# Fitting a helical minibinder to the loops of an acylphosphatase

An exposed phenylalanine offers a binder a nonpolar surface to cover, but an arginine beside it needs water or a polar partner. This site on the acylphosphatase from Aerococcus posed both demands at once, on a surface built largely from loops. The binder was a helical protein of 66 residues.

Target sequence: MKTYRLNVIGRVQGVGYRNSTTFIGEKMGLAGSARNLEDGSVEVIVQASEDQLNDFIRALKDQHTNPFARVDGVQLMETFESEKMTKFTAIY

Starting binder: SKEAAKFIKAAKEETAELLAKKKGKKALKVFKKYLKEARKRFGGDKSAVKRMEKMLKTLKKIIASN

This is the structural model for those sequences.
Amino acid sequence: MKTYRLNVIGRVQGVGYRNSTTFIGEKMGLAGSARNLEDGSVEVIVQASEDQLNDFIRALKDQHTNPFARVDGVQLMETFESEKMTKFTAIY
Amino acid sequence: SKEAAKFIKAAKEETAELLAKKKGKKALKVFKKYLKEARKRFGGDKSAVKRMEKMLKTLKKIIASN
């Protein structure tokens, strides 16, 4: 299944962003994960079509679900095929 | 109003900076101070106060999950 690894940059750690990301993924019916990285960014894995990915990235940047996060950028780091995931989970 | 929106933005940014620095107790204290002032200044703008009350609920959830 087509899988994307994204890097989310900004004020995104400590502000509930991983939970906001899982909510967005679940609401869109997408599977994936969100994990804090040591450099202060959030890694997001998502399985989606190209159109769903575009909508998902737009939602990641929208602050209506989490007013305390600030997204300065979303970078597509990798596109690959992997086994179908069944949930959108926050990794702690 | 334009003035209320600027006030809410200031409250949001100061609170978010404290959250990002792992200062959740201070973030809560600071946001509550902003909300008290907003009720005093913008009490007639119920949508502005209601928005800040919703932000307080979100803030408490973030702190509880940390």
């Amino acid at each position: 299944m087509k899988t994307y690894r994204l890097n989310v940059i900004g004020r995104v750690q400590g502000v509930g962003y991983r939970n906001s990301t899982t909510f967005i993924g679940e609401k869109m019916g997408l599977a994936g994960s969100a994990r804090n990285l040591e450099d202060g960014s959030v890694e997001v894995i998502v399985q989606a079509s190209e159109d769903q990915l575009n909508d998902f990235i737009r939602a990641l940047k929208d602050q209506h679900t989490n007013p305390f996060a600030r997204v300065d950028g979303v970078q597509l780091m990798e596109t690959f095929e992997s086994e179908k995931m069944t949930k959108f989970t926050a990794i702690y | 109003s334009k003035e209320a929106a600027k006030f809410i933005k200031a409250a949001k940014e100061e609170t978010a900076e404290l959250l990002a620095k792992k200062k959740g107790k201070k973030a809560l204290k600071v946001f509550k101070k902003y909300l008290k002032e907003a009720r005093k200044r913008f009490g007639g703008d119920k949508s502005a106060v209601k928005r800040m009350e919703k932000m307080l609920k979100t803030l408490k959830k973030i702190i509880a999950s940390n």

All structures and binding effects described here were predicted by computation rather than measured.

In the starting model, binder residues T15, A16 and L19 of helix 1 and M55, T58, L59 and I62 of helix 3 surrounded target F68. Binder K12, M55 and T58 lay against target P67, and binder I62 also reached target V15 and G16. Target R11 rested against binder A16 and formed a salt bridge with binder E13.

Each candidate was made from, and compared with, the best design so far, called the template.

## Along helix 1

The first mutation, E17Y, replaced a helix 1 glutamate that had no lasting contact with the target. With this change, predicted binding went down. The tyrosine found no partner either, although binder F31 in helix 2 came to rest on target F68. The contacts did not explain the loss.

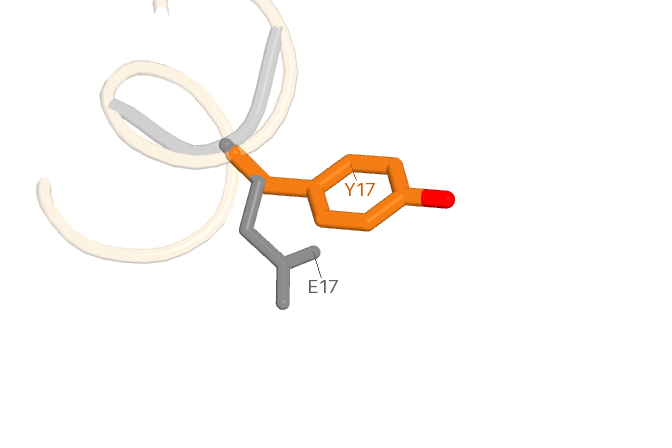
E17Y, with the old binder overlaid on the new pose, the old side chain gray and the new one orange; target residues, blue in close-ups, are too distant to appear here. Only one of the repeated predictions is pictured each time, with dashes for its possible hydrogen bonds; a bond that most other predictions lack is treated as absent in the text.

E13R reversed the charge of the binder glutamate that paired with target R11. When it was applied, the modelled association weakened. The new arginine made no persistent target contact, probably because an attraction between opposite charges had given way to repulsion.

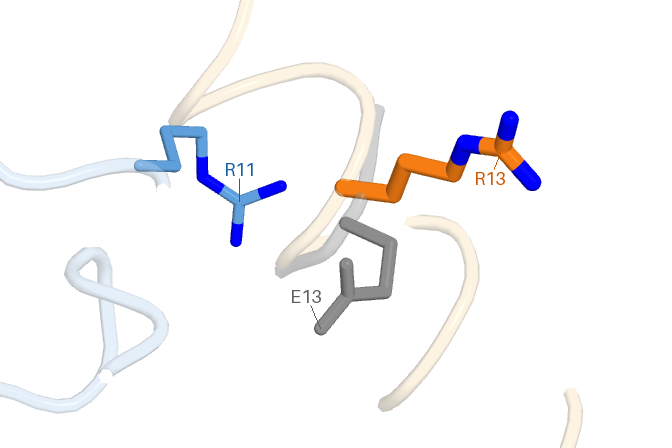
E13R, shown with target R11.

E13K substituted lysine for the same salt-bridging glutamate. The prediction: a worse binder. Lysine also failed to engage the target, and the agreement between two differently shaped cations suggested that positive charge suited this position poorly.

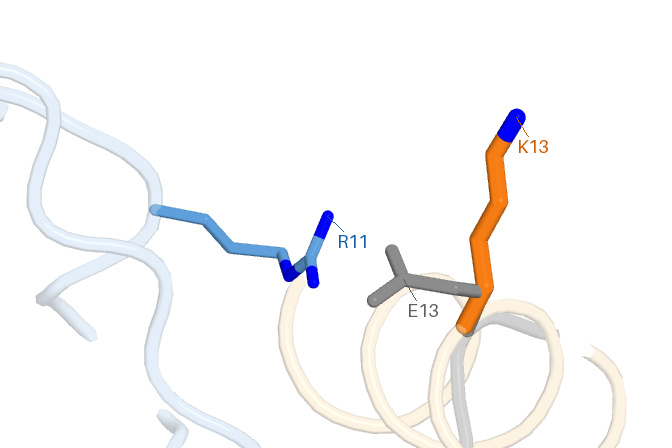
E13K, shown with target R11.

L19V shortened a helix 1 leucine that lay against target F68. Next to the template, this candidate was predicted to bind worse. The valine touched target V15 instead. Its shorter side chain apparently could not reach the aromatic ring, and the new contact seemed an inadequate replacement.

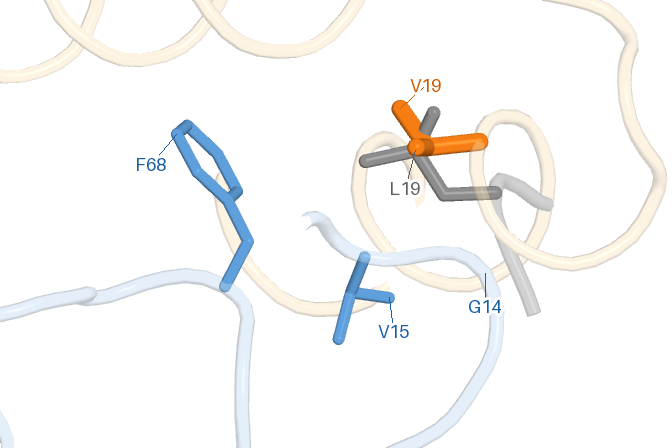
L19V, shown with target G14, V15 and F68.

## Across the helical bundle

K54R exchanged one cation for another at a helix 3 position with no regular target partner. When introduced, it had essentially no effect on computed binding. The arginine likewise stayed unengaged, as might be expected of a conservative change outside the contact surface. The starting design remained the template.

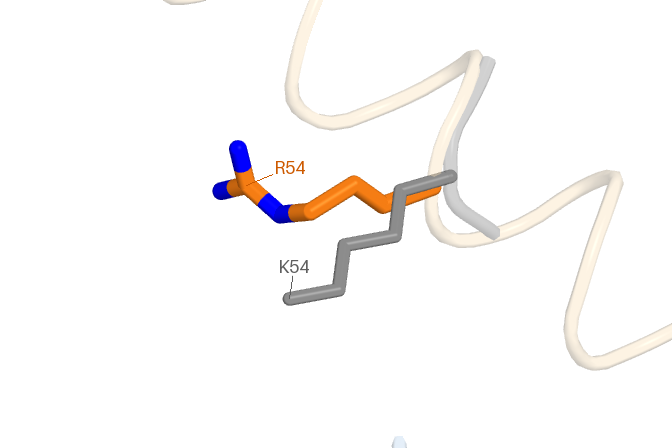
K54R, with no target residue near enough to be drawn.

E13R+L19V+A20E+M55F altered the binder's salt bridge to target R11, its leucine on target F68, an alanine that grazed target R11, Q13 and V15, and a methionine on target P67 and F68. Predicted binding after these mutations was far worse than that of the template. The complex could not be modelled reliably, so no new contacts could be assigned. Two of the mutations had been unfavorable alone, but the shares of A20E and M55F could not be separated.

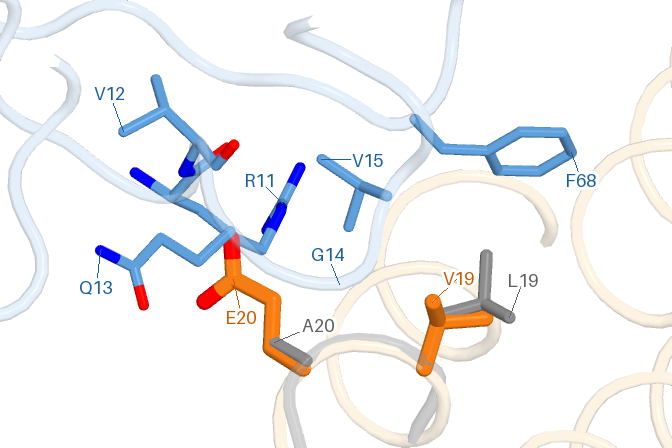
A20E and L19V, with the candidate overlaid on the earlier design's pose beside target R11, V12, Q13, G14, V15 and F68.

K12R+D45N+K54R+T58I changed two contacting binder residues, K12 on target P67 and T58 on target P67 and F68, along with the unengaged D45, in a loop, and K54. With these changes, predicted binding went up. Binder R12 and I58 kept their predecessors' partners, N45 and R54 remained free of the target, and binder F31 settled against target F68.

Exchanging threonine's hydroxyl for more hydrocarbon plausibly suited the proline and phenylalanine rings, although no candidate tested T58I alone. All four mutations were carried forward in the new template.

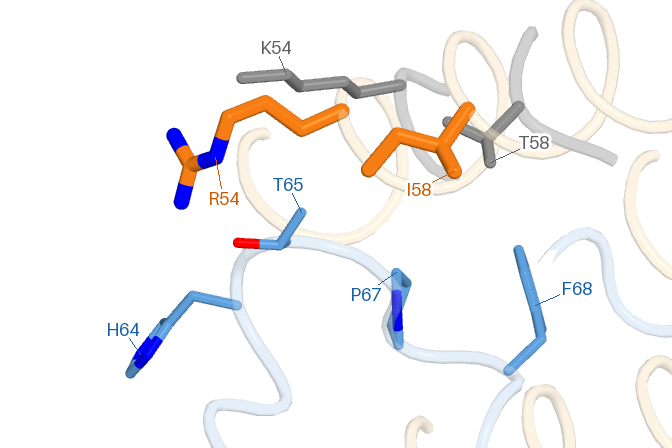
T58I and K54R, shown with target H64, T65, P67 and F68.

E3A removed a charge near the beginning of helix 1, where the glutamate had no stable target contact. When it was applied, modelled binding persisted about unchanged. The alanine made no such contact either, consistent with a position outside the interface, and the mutation was not kept.

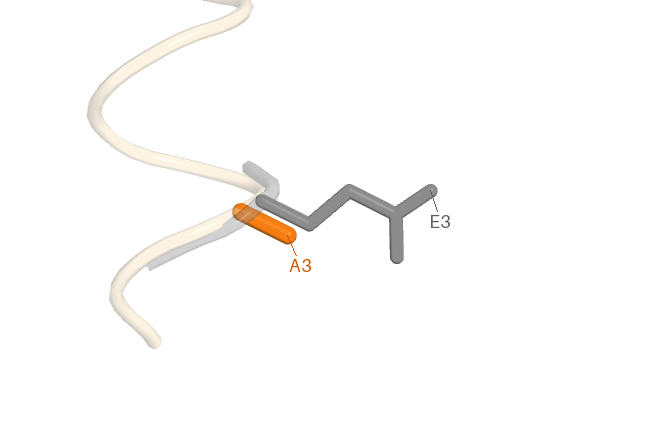
E3A, with no target residue near enough to be drawn.

E13L+A16S+A20K+F31M replaced the binder's salt-bridging glutamate, the alanine against target R11 and F68, the alanine skimming target Q13, G14 and V15, and the phenylalanine on target F68. The computed result: a worse binder.

Binder L13 and M31 lacked steady target contacts. Binder S16, however, hydrogen-bonded to target R11 and the backbone of F68, against which it also packed. Binder K20 lay along target R11 and V15, and binder K61 reached target F23. These gains may have failed to repay the lost salt bridge and aromatic contact, since polar groups must shed water to form hydrogen bonds at an interface. No single mutation could be blamed.

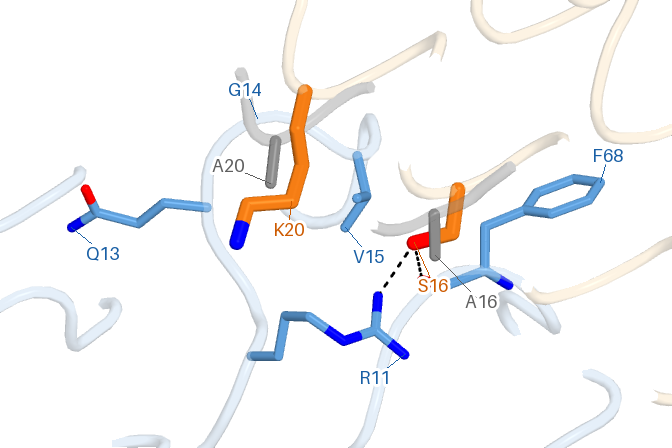
A16S and A20K, shown with target R11, Q13, G14, V15 and F68.

E13N+F31H+M55L+S65N again changed the binder's partners for target R11 and F68, together with the methionine on target P67 and F68 and a helix 3 serine hydrogen-bonded to target N19. Next to the template, this candidate was predicted to bind about equally well, and it was not adopted.

Binder N13 only brushed target R11, binder N65 only brushed target N19, and binder H31 had no lasting partner. Binder L55 preserved the methionine's contacts. Elsewhere, binder R12 hydrogen-bonded to the backbone of target P67, and binder A20 met target R11. The salt bridge was thus dispensable in this combination, perhaps because asparagine brought no repulsion and other contacts compensated.

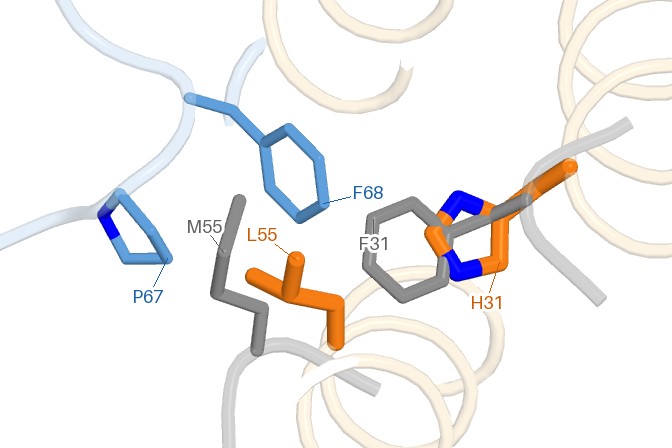
M55L and F31H, shown with target P67 and F68.

E13Y+F31Y+I58V+I62S placed tyrosines at the binder positions contacting target R11 and F68, and shrank two isoleucines, one on target P67 and F68 and the other on target V15, G16 and F68. Expected binding after these mutations was far worse than that of the template. No dependable arrangement of the complex emerged. Loss of nonpolar bulk from helix 3 was a plausible cause, but the tyrosines could also have contributed.

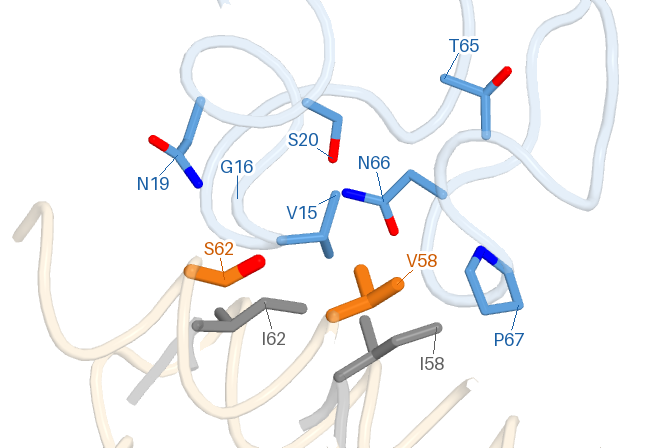
I58V and I62S, shown with target V15, G16, N19, S20, T65, N66 and P67.

R12L removed the charge from a helix 1 residue that leaned on target P67. When introduced, it made little difference to predicted binding. The leucine contacted both target P67 and F68, while binder F31 lost target F68 and binder M55 lost target P67. Position 12 seemed to contribute mainly through hydrocarbon, which either side chain could supply. The template kept its arginine.

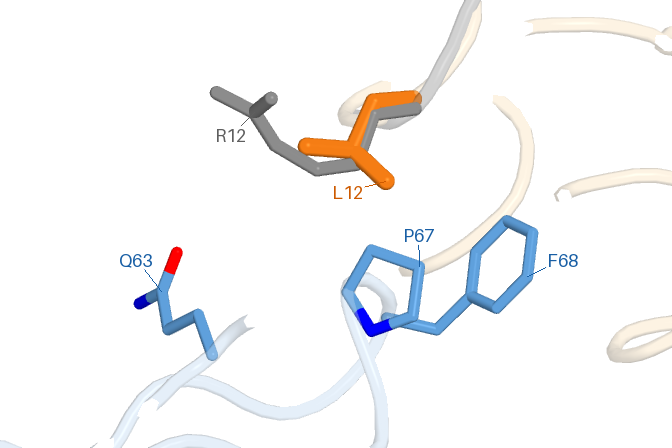
R12L, shown with target Q63, P67 and F68.

A16K put a long cation in place of the helix 1 alanine that sat against target R11 and F68. With this change, predicted binding went down sharply. The lysine touched target R11, bringing like charges together, and no longer packed against target F68.

The interface also shifted. Binder A20 formed a backbone-to-backbone hydrogen bond with target G14, binder K61 and S65 met target F23 and N19 respectively, and binder I62 lost target V15. Both bulk and charge probably counted against lysine in a space that had accommodated a methyl group.

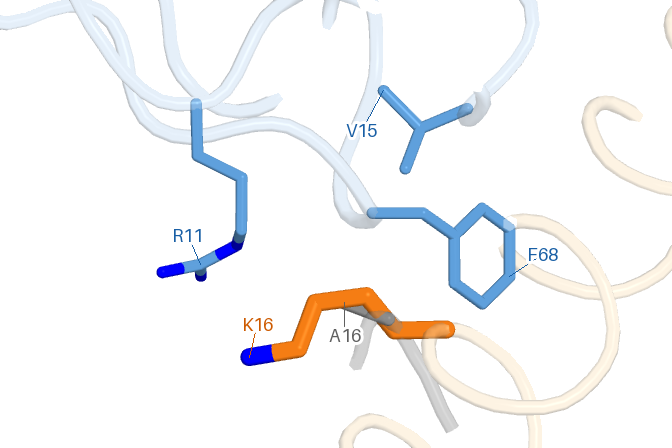
A16K, shown with target R11, V15 and F68.

## Along helix 3

R51E reversed the charge of a helix 3 arginine that had no sustained target contact. When it was applied, the modelled association strengthened. The glutamate itself only grazed target H64, but binder R54 now lay against that histidine and hydrogen-bonded to both its side chain and its backbone. Binder I62 meanwhile lost contact with target F68.

The benefit was probably indirect. Binder positions 51 and 54 lay about one helical turn apart, so replacing a repelling neighbor with an attracting one could have steered R54 toward the histidine. R51E joined the template.

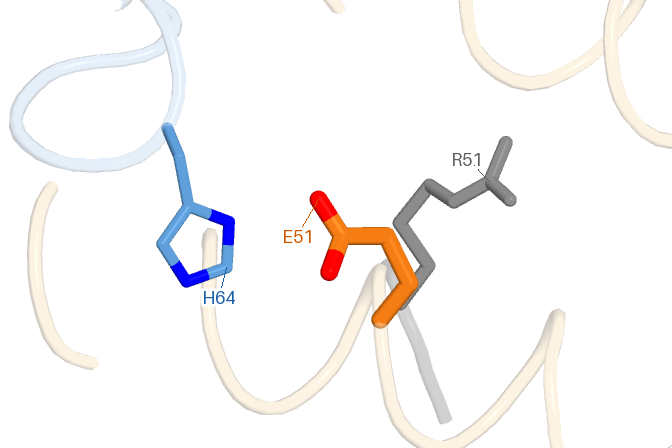
R51E, shown with target H64.

I62L moved the branch point of the binder side chain resting on target V15 and G16. The prediction: a poorer binder. Leucine retained target G16 but lost V15. Because the two isomers are alike in size and hydrophobicity, shape was the likely reason that isoleucine suited this loop better.

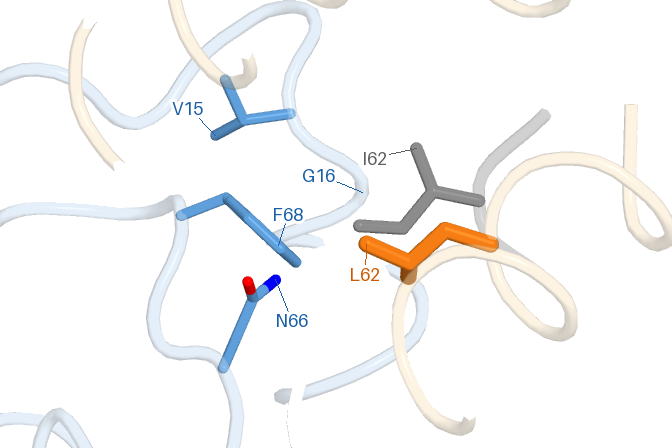
I62L, shown with target V15, G16, N66 and F68.

R54Q replaced the binder arginine that packed against and hydrogen-bonded to target H64 with a shorter, neutral amide. Next to the template, this candidate was predicted to bind far worse. Glutamine held no target contact, and binder I58 slipped off target F68. Arginine's reach and hydrogen-bond donors appeared to matter greatly here. K54R had been neutral in the starting design, so the value of this residue seemed to depend on its neighbors.

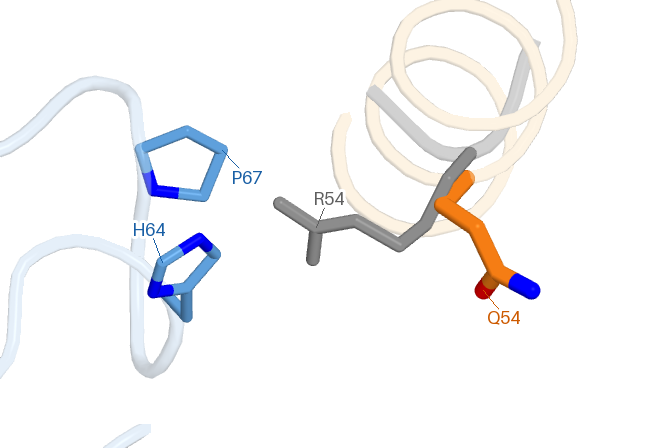
R54Q, shown with target H64 and P67.

## Where helix 1 meets the glycine-rich loop

L19Q gave a polar tip to the binder position where leucine lay against target F68. When introduced, it impaired computed binding. Glutamine still touched the ring, but an amide was presumably costlier to bury there than hydrocarbon. Together with L19V, this suggested that the position needed both reach and nonpolar character.

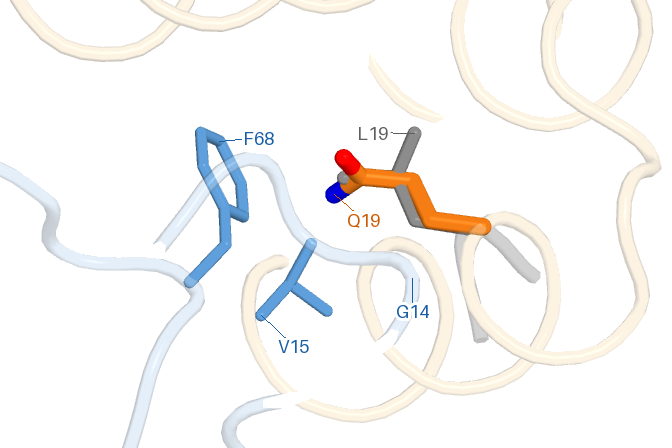
L19Q, shown with target G14, V15 and F68.

A20V enlarged the helix 1 alanine that made only glancing contact with target Q13, G14 and V15. Predicted binding after this mutation was better than that of the template. Valine packed against target R11, and binder R12 gained target F68, although it also came close to the like charge of target R11. A modest nonpolar addition probably filled spare room beside the target arginine. The mutation was kept.

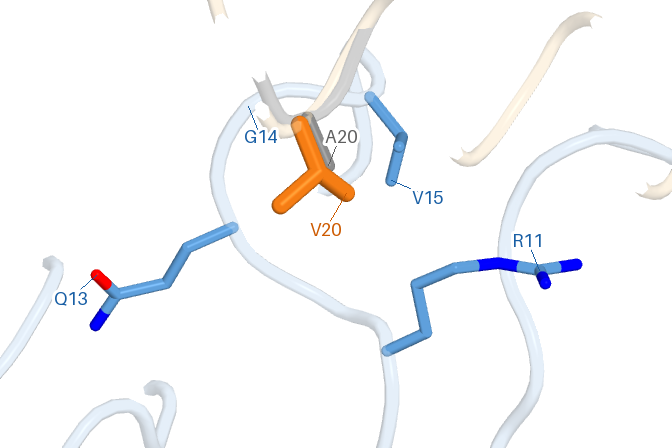
A20V, shown with target R11, Q13, G14 and V15.

## The assembled interface

The best design overall carried K12R+A20V+D45N+R51E+K54R+T58I. It was predicted to bind far better than the starting design, and its interface was modelled with confidence.

Final binder: SKEAAKFIKAAREETAELLVKKKGKKALKVFKKYLKEARKRFGGNKSAVKEMERMLKILKKIIASN

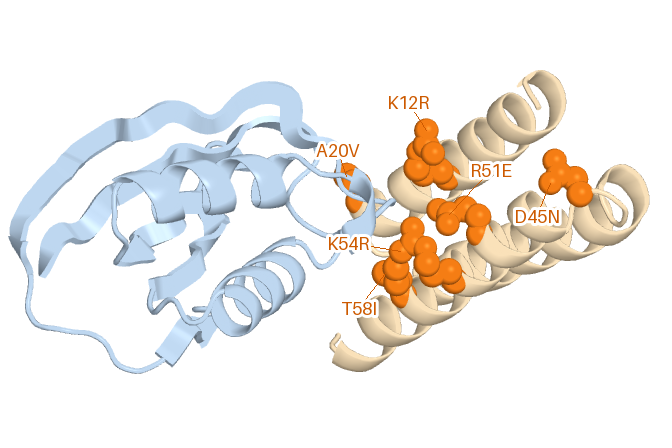
The whole final complex, with the target pale blue, the binder pale orange and the side chains that differ from the start as orange spheres.

The predictions favored a nonpolar enclosure for target P67 and F68, built from binder T15, A16, L19, F31, M55, I58 and L59 and edged by R12. Leucine was preferred at binder position 19 and tolerated at 12 and, in one combination, at 55. Isoleucine at binder position 62 suited target V15 and G16.

Around target R11, the models favored a binder with glutamate at 13, a small alanine at 16 and valine at 20. At target H64, they favored arginine at binder position 54, apparently supported by glutamate at 51. They argued against positive charge at binder position 13, a bulky cation at 16, a shorter or polar residue at 19, glutamine at 54 and leucine at 62.